Stepwise changes to an antibody Fv against Prp

The target was the ribosomal processing cysteine protease Prp from Eubacteriaceae.

Target sequence: MIQINVWEDEEQKIKKFLVKGHAGYGEEGWDIVCSAVSALTIATLNGLTEYVSIPLDIEIEDGYVYCAITTKMSKLQTIQSQAILQTMKLAFENIVDEYGEYVKMDKMKI

Starting Fv, with heavy and light chains each numbered sequentially: VH: QVQLVQSGAEVKKPGASVKVSCKASGYDFELYILHWVRQAPGQRLEWMGDITIDNGDTGYNQKFKGRVTITRDTSASTAYMELSSLRSEDTAVYYCARDEDNTLDSWGQGTLVTVSS VL: DIVMTQSPLSLPVTPGEPASISCRSRQSLDRRVGHTFVAWYLQKPGQSPQLLIYKVSYRFSGVPDRFSGSGSGTDFTLKISRVEAEDVGVYYCFQNTKSPITFGGGTKLEIK

Predicted starting complex, target first:
Amino acid sequence: MIQINVWEDEEQKIKKFLVKGHAGYGEEGWDIVCSAVSALTIATLNGLTEYVSIPLDIEIEDGYVYCAITTKMSKLQTIQSQAILQTMKLAFENIVDEYGEYVKMDKMKI
Amino acid sequence: QVQLVQSGAEVKKPGASVKVSCKASGYDFELYILHWVRQAPGQRLEWMGDITIDNGDTGYNQKFKGRVTITRDTSASTAYMELSSLRSEDTAVYYCARDEDNTLDSWGQGTLVTVSS
Amino acid sequence: DIVMTQSPLSLPVTPGEPASISCRSRQSLDRRVGHTFVAWYLQKPGQSPQLLIYKVSYRFSGVPDRFSGSGSGTDFTLKISRVEAEDVGVYYCFQNTKSPITFGGGTKLEIK
């Protein structure tokens, strides 16, 4: 089972997320879901680090990705980062809707 | 064209305060962070602090121990830096600079503050 | 605070010849993911600093291609392939990878 946690502030802005768990070998649905979650996670990290160019607090291990925005951002960087993060969240919601036996997502308050 | 135009030179006595203004034009002022940096004669550049123009959130260099106050007036497209309890070693040129991509891409012309008895 | 040390302190150059300026941080400025925020500024006599290079190696808009930056870890370099008279001034390296922002001590480039 893949677990996705998304933390939002009072304005529903995403400040951090966690993606943990593995797709098991030999399960066809797991391979597809794991690939989709990994691609979205990597694309989000690249957008935040390469395009918005914000410093992130990142922990990456096998089957574990943690990302947090802990630095001050300009209004422009806030708009850009939220567009990327909200896109990621919407895509994860779609994956959970279709593959809920493999992926779970929880929305949390800061 | 991005421009940062600062207030004129000032002469102050020790113990006084100075407030330097920085008027921005040529870009959307509230989208950015603005920094203050000083340069004493013959010395390197020294970061003093910054302000997120949108919400007024500030960060300060600990070396100044609360002597620096950075503010802004979004309706006037102007930021301010006030340095209190002036000492002779505060004699420097004071710059405002815009943060773009975690780098200071546009600088004001500088404001000389001279502290002498 | 991250101390940035520049060398040389003074750099006399004949016009048309190359120049190289070194900046060393006391700690690695490498990041696991994302850019290292190291920049180079030129302060011409009587002027405010102007940005030349950001994110180690990216040339700022309008900066001639004779300027280039490189480096990683603790060692960063600014190169000028052919020095021109207008390049005279003091060069500063800068880091914003770790708070607070810190600058190098400067390298004065002069025409000899």

All structures and all effects on binding described here were computed, not measured.

Step 1. The thing to know about light R32F with H35Y, both in CDR-L1, is that the pair weakened the predicted interaction. R32 had hydrogen-bonded to the backbone of target I60, and H35 to target E50. The new rings lay against the same residues without those bonds, and either may have been a poor fit. The starting design remained the reference.

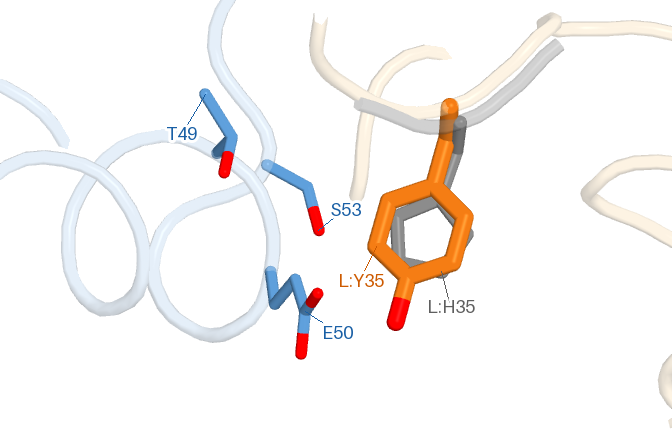
Light H35Y beside target T49, E50 and S53, with the old side chain in gray, the new in orange and the target in blue. These views use one predicted model apiece and draw its polar contacts as dashes; only those that persist from model to model count as bonds in the text.

Step 2. For the binder carrying heavy Y32Q and light F37W, predicted association was disfavored relative to the reference. Heavy Q32 lost tyrosine's faint contact with target L76. Light F37 had rested on target S53 and P55, but tryptophan kept only S53, perhaps being too bulky. Light K55 also lost its hydrogen bond to target S53, although light R31 gained one to the target L56 backbone.

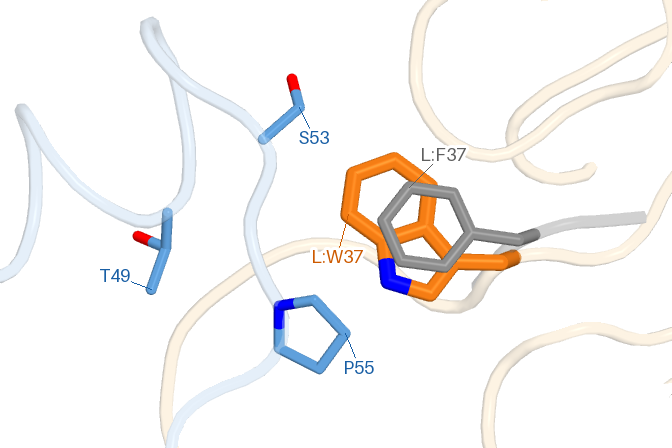
Light F37W near target T49, S53 and P55.

Step 3. The verdict on heavy I33V with N102D was sharply reduced predicted binding. I33 had fitted against target K72, M73 and S74, while N102 hydrogen-bonded to the target S53 backbone. The variant could not be placed reliably. Valine is one carbon shorter and aspartate lacks asparagine's hydrogen-bond donor, so either could have been responsible.

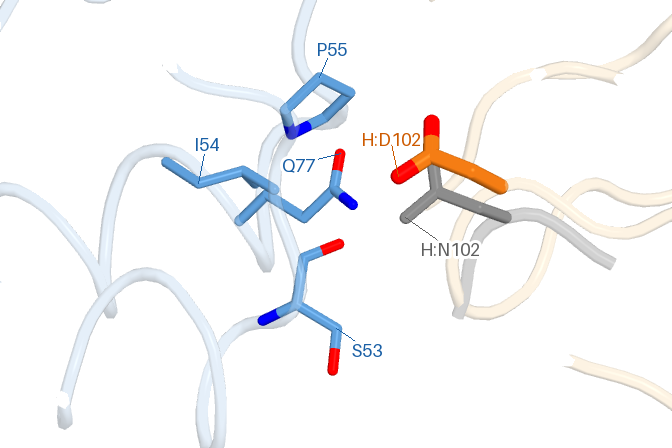
Heavy N102D near target S53, I54, P55 and Q77.

Step 4. Light H35Y with F37L appeared, in the model, to impair binding. Tyrosine again touched target E50 without a hydrogen bond. Leucine made no consistent target contact, suggesting that it could not replace phenylalanine's flat face against target S53 and P55. Heavy I33 also lost contact with target K72 and M73.

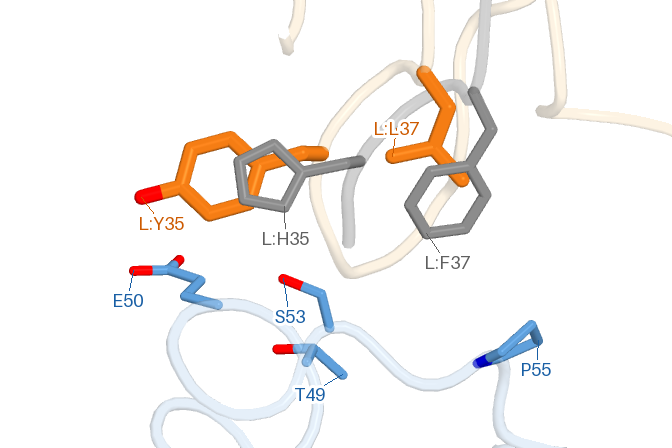
Light H35Y and F37L near target T49, E50, S53 and P55.

Step 5. Of the two, the reference and the heavy D50N/D54G variant, the better predicted binder was the reference, by far. These CDR-H2 aspartates had formed salt bridges, D50 with target K72 and D54 with target K75. The replacements removed both negative charges facing those lysines, a plausible reason why no dependable binding mode emerged.

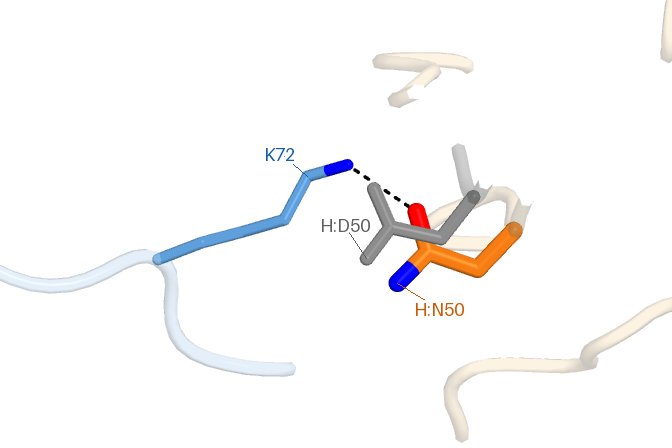
Heavy D50N beside target K72.

Step 6. The thing to know about heavy D50G with light F37I is that they greatly weakened the predicted interaction. Glycine left no side chain to pair with target K72, and isoleucine removed the ring that had covered target S53 and P55. The complex became too uncertain to show which loss mattered more.

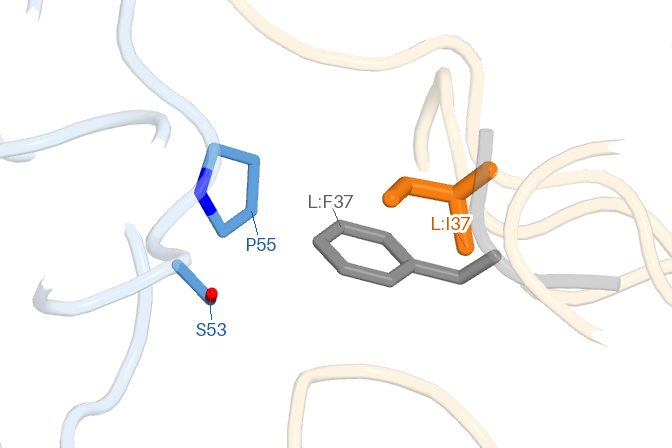
Light F37I near target S53 and P55.

Step 7. For the binder carrying heavy D50N and G59R, modelled association was strongly disfavored, with no trustworthy placement on the target. D50 had paired with target K72, which G59 only grazed. Removing an acid and adding a base beside that lysine may have turned attraction into repulsion.

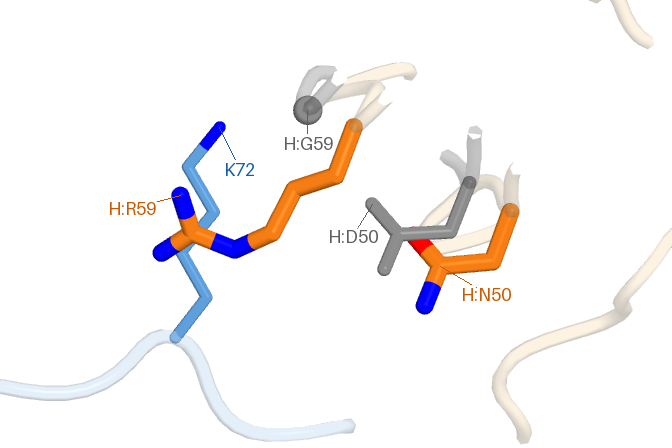
Heavy G59R and D50N beside target K72.

Step 8. The verdict on heavy T52W with D54Y was much poorer predicted binding. T52 had skimmed target K72, M73 and S74, and D54 had paired with target K75. No reliable complex was found. Two large rings may have crowded the loop, and tyrosine could not supply a salt bridge.

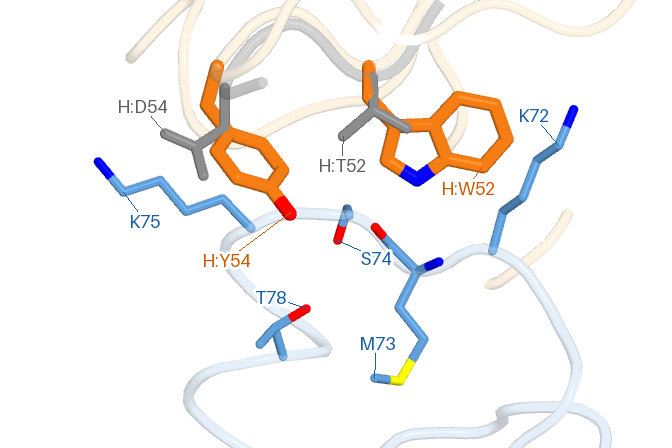
Heavy T52W and D54Y near target K72, M73, S74, K75 and T78.

Step 9. Heavy D101E with N102Q, in CDR-H3, appeared to improve predicted binding. Each replacement kept its functional group and added one methylene. The original residues had both hydrogen-bonded to target S53, whereas E101 packed against it and Q102 reached target P55. A better fit may have outweighed the lost bonds. This variant became the reference.

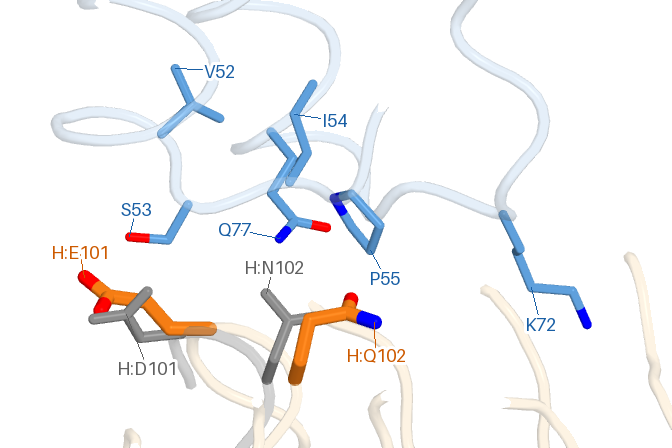
Heavy N102Q and D101E near target S53, P55 and Q77.

Step 10. Between the reference and the variant with heavy D50R and light G34Y, the better predicted binder was the reference. Arginine put a positive charge beside target K72 in place of the salt bridge. Heavy I33 lost contact with that lysine, and light R31 with target P55. Light G34 had only brushed target T49 and E50, but tyrosine packed against target T49 and I58, and heavy L31 gained packing on target L76. These gains may explain why the drop was milder than in the earlier heavy D50 variants.

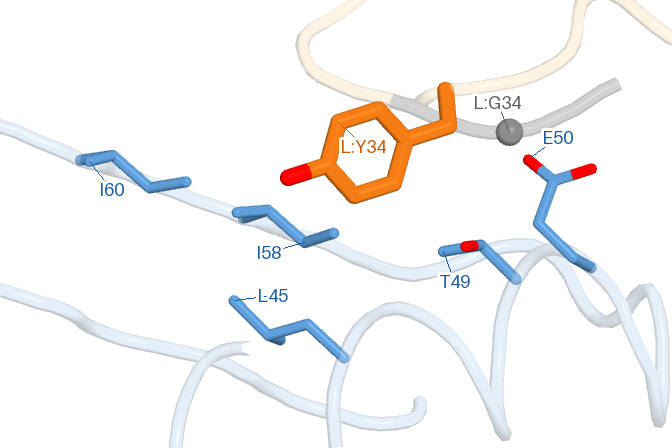
Light G34Y near target T49, E50, I58 and I60.

Step 11. The thing to know about light R31T with R32L is that they left the predicted interaction about the same. Threonine gave up R31's contact with target P55 and its bond to the target L56 backbone. Leucine settled against target I58, which R32 had only skirted in this reference. The loss and gain may have cancelled, and the reference was kept.

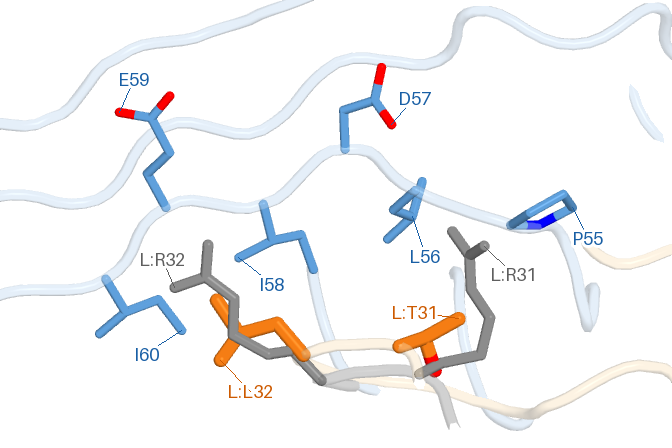
Light R32L and R31T near target P55, L56, I58 and I60.

Step 12. For the binder carrying heavy E101G and Q102N, predicted association was on par with the reference, which stayed in place. Glycine gave up most of the contact with target S53, while asparagine traded packing on target P55 for its original bond to the S53 backbone. Heavy L31 gained packing on target L76. This variant differed from the start only at heavy 101, so the gain in step 9 may have owed more to removing aspartate than to longer side chains.

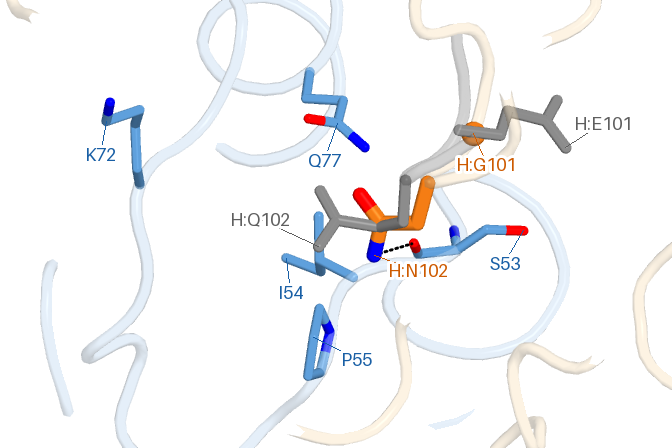
Heavy Q102N and E101G near target S53, P55 and Q77.

Step 13. The verdict on heavy L31A with Y32T, in CDR-H1, was greatly reduced predicted binding. L31 had rested on target K75 and made backbone hydrogen bonds with target K75 and L76, while Y32 lay against L76. No credible complex remained. Alanine can still make backbone bonds, so the side-chain bulk at these positions probably helped seat the loop.

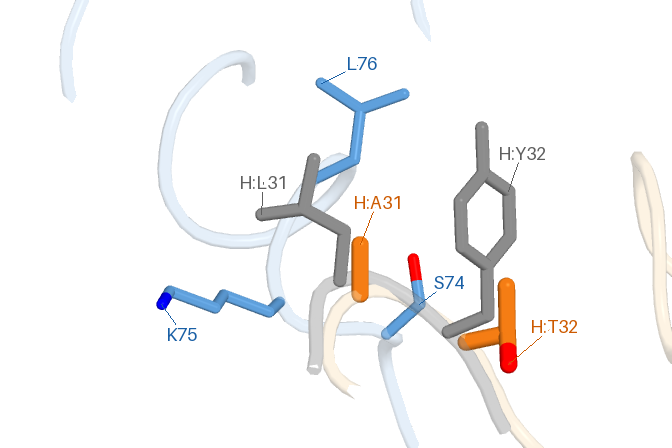
Heavy L31A and Y32T near target S74, K75 and L76.

Step 14. Light R31Y with H35P appeared to strengthen modelled binding. Tyrosine kept the contact with target P55, a ring that suits aromatic partners, but lost the bond to the target L56 backbone. Proline exchanged the hydrogen bond to target E50 for packing on target T49, and light R32 gained packing on target I60. Proline may also have stiffened the loop. The E50 bond was evidently dispensable here, so its loss alone was unlikely to explain steps 1 and 4. This variant became the reference.

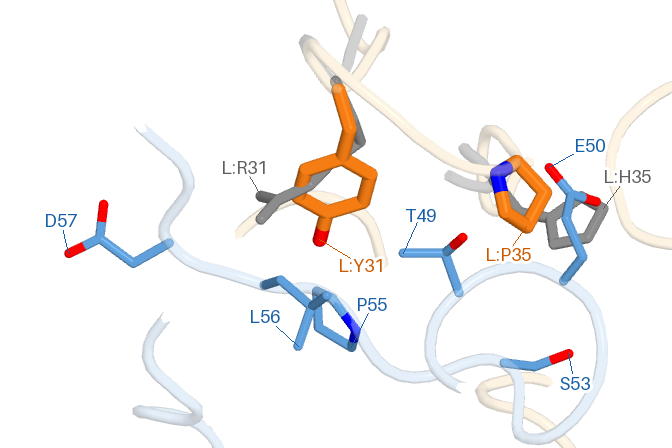
Light H35P and R31Y near target T49, E50, P55 and L56.

Step 15. Of the reference and the variant with heavy E100A and light T97A, the better predicted binder was the variant, which was carried forward. Neither position, in CDR-H3 and CDR-L3 respectively, touched the target consistently before or after, so the contacts did not explain the gain.

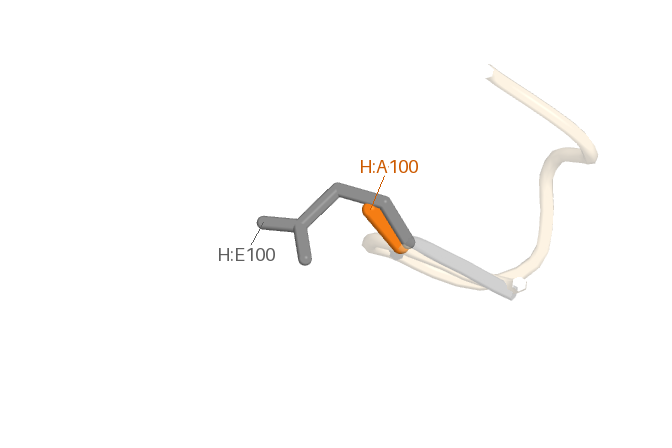
Heavy E100A, with no target residue close enough to be drawn.

The best design carried heavy E100A, D101E and N102Q with light R31Y, H35P and T97A. It was predicted to bind far better than the start, although its modelled interface was only moderately confident.

Final sequence: VH: QVQLVQSGAEVKKPGASVKVSCKASGYDFELYILHWVRQAPGQRLEWMGDITIDNGDTGYNQKFKGRVTITRDTSASTAYMELSSLRSEDTAVYYCARDAEQTLDSWGQGTLVTVSS VL: DIVMTQSPLSLPVTPGEPASISCRSRQSLDYRVGPTFVAWYLQKPGQSPQLLIYKVSYRFSGVPDRFSGSGSGTDFTLKISRVEAEDVGVYYCFQNAKSPITFGGGTKLEIK

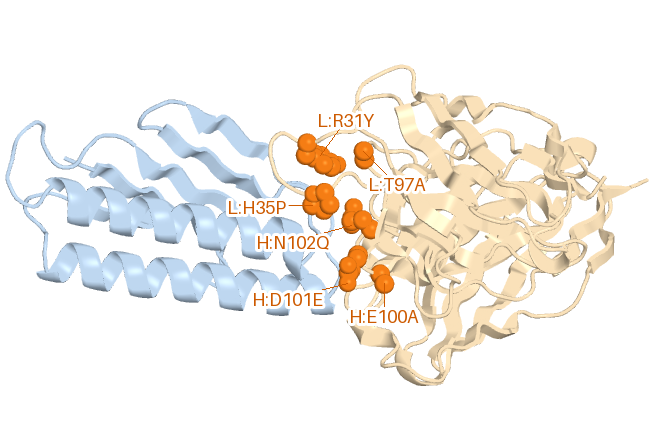
The final complex, with the target in pale blue, the binder in pale orange and the changed side chains as orange spheres.

Because replacements came in pairs, the preferences of single positions remained inferences. Along target residues 72 to 76, the predictions favored acids facing the lysines: heavy D50 for K72 and heavy D54 for K75, joined by heavy E30 in the final model. They also favored substantial hydrophobic or aromatic side chains at heavy 31, 32 and 33.

Around target S53 and P55, they favored phenylalanine at light 37, with light K55 hydrogen-bonding to S53, and accommodated tyrosine at light 31. Heavy 101 and 102 did equally well as glutamate and glutamine or as glycine and asparagine. Toward target T49, I58 and I60, the best design used compact nonpolar light P35 and V33 alongside light R32.

The changes to avoid, on these predictions, were removing or reversing the CDR-H2 acids, shrinking the CDR-H1 side chains, replacing light F37, and introducing light Y35, heavy W52 or heavy D102.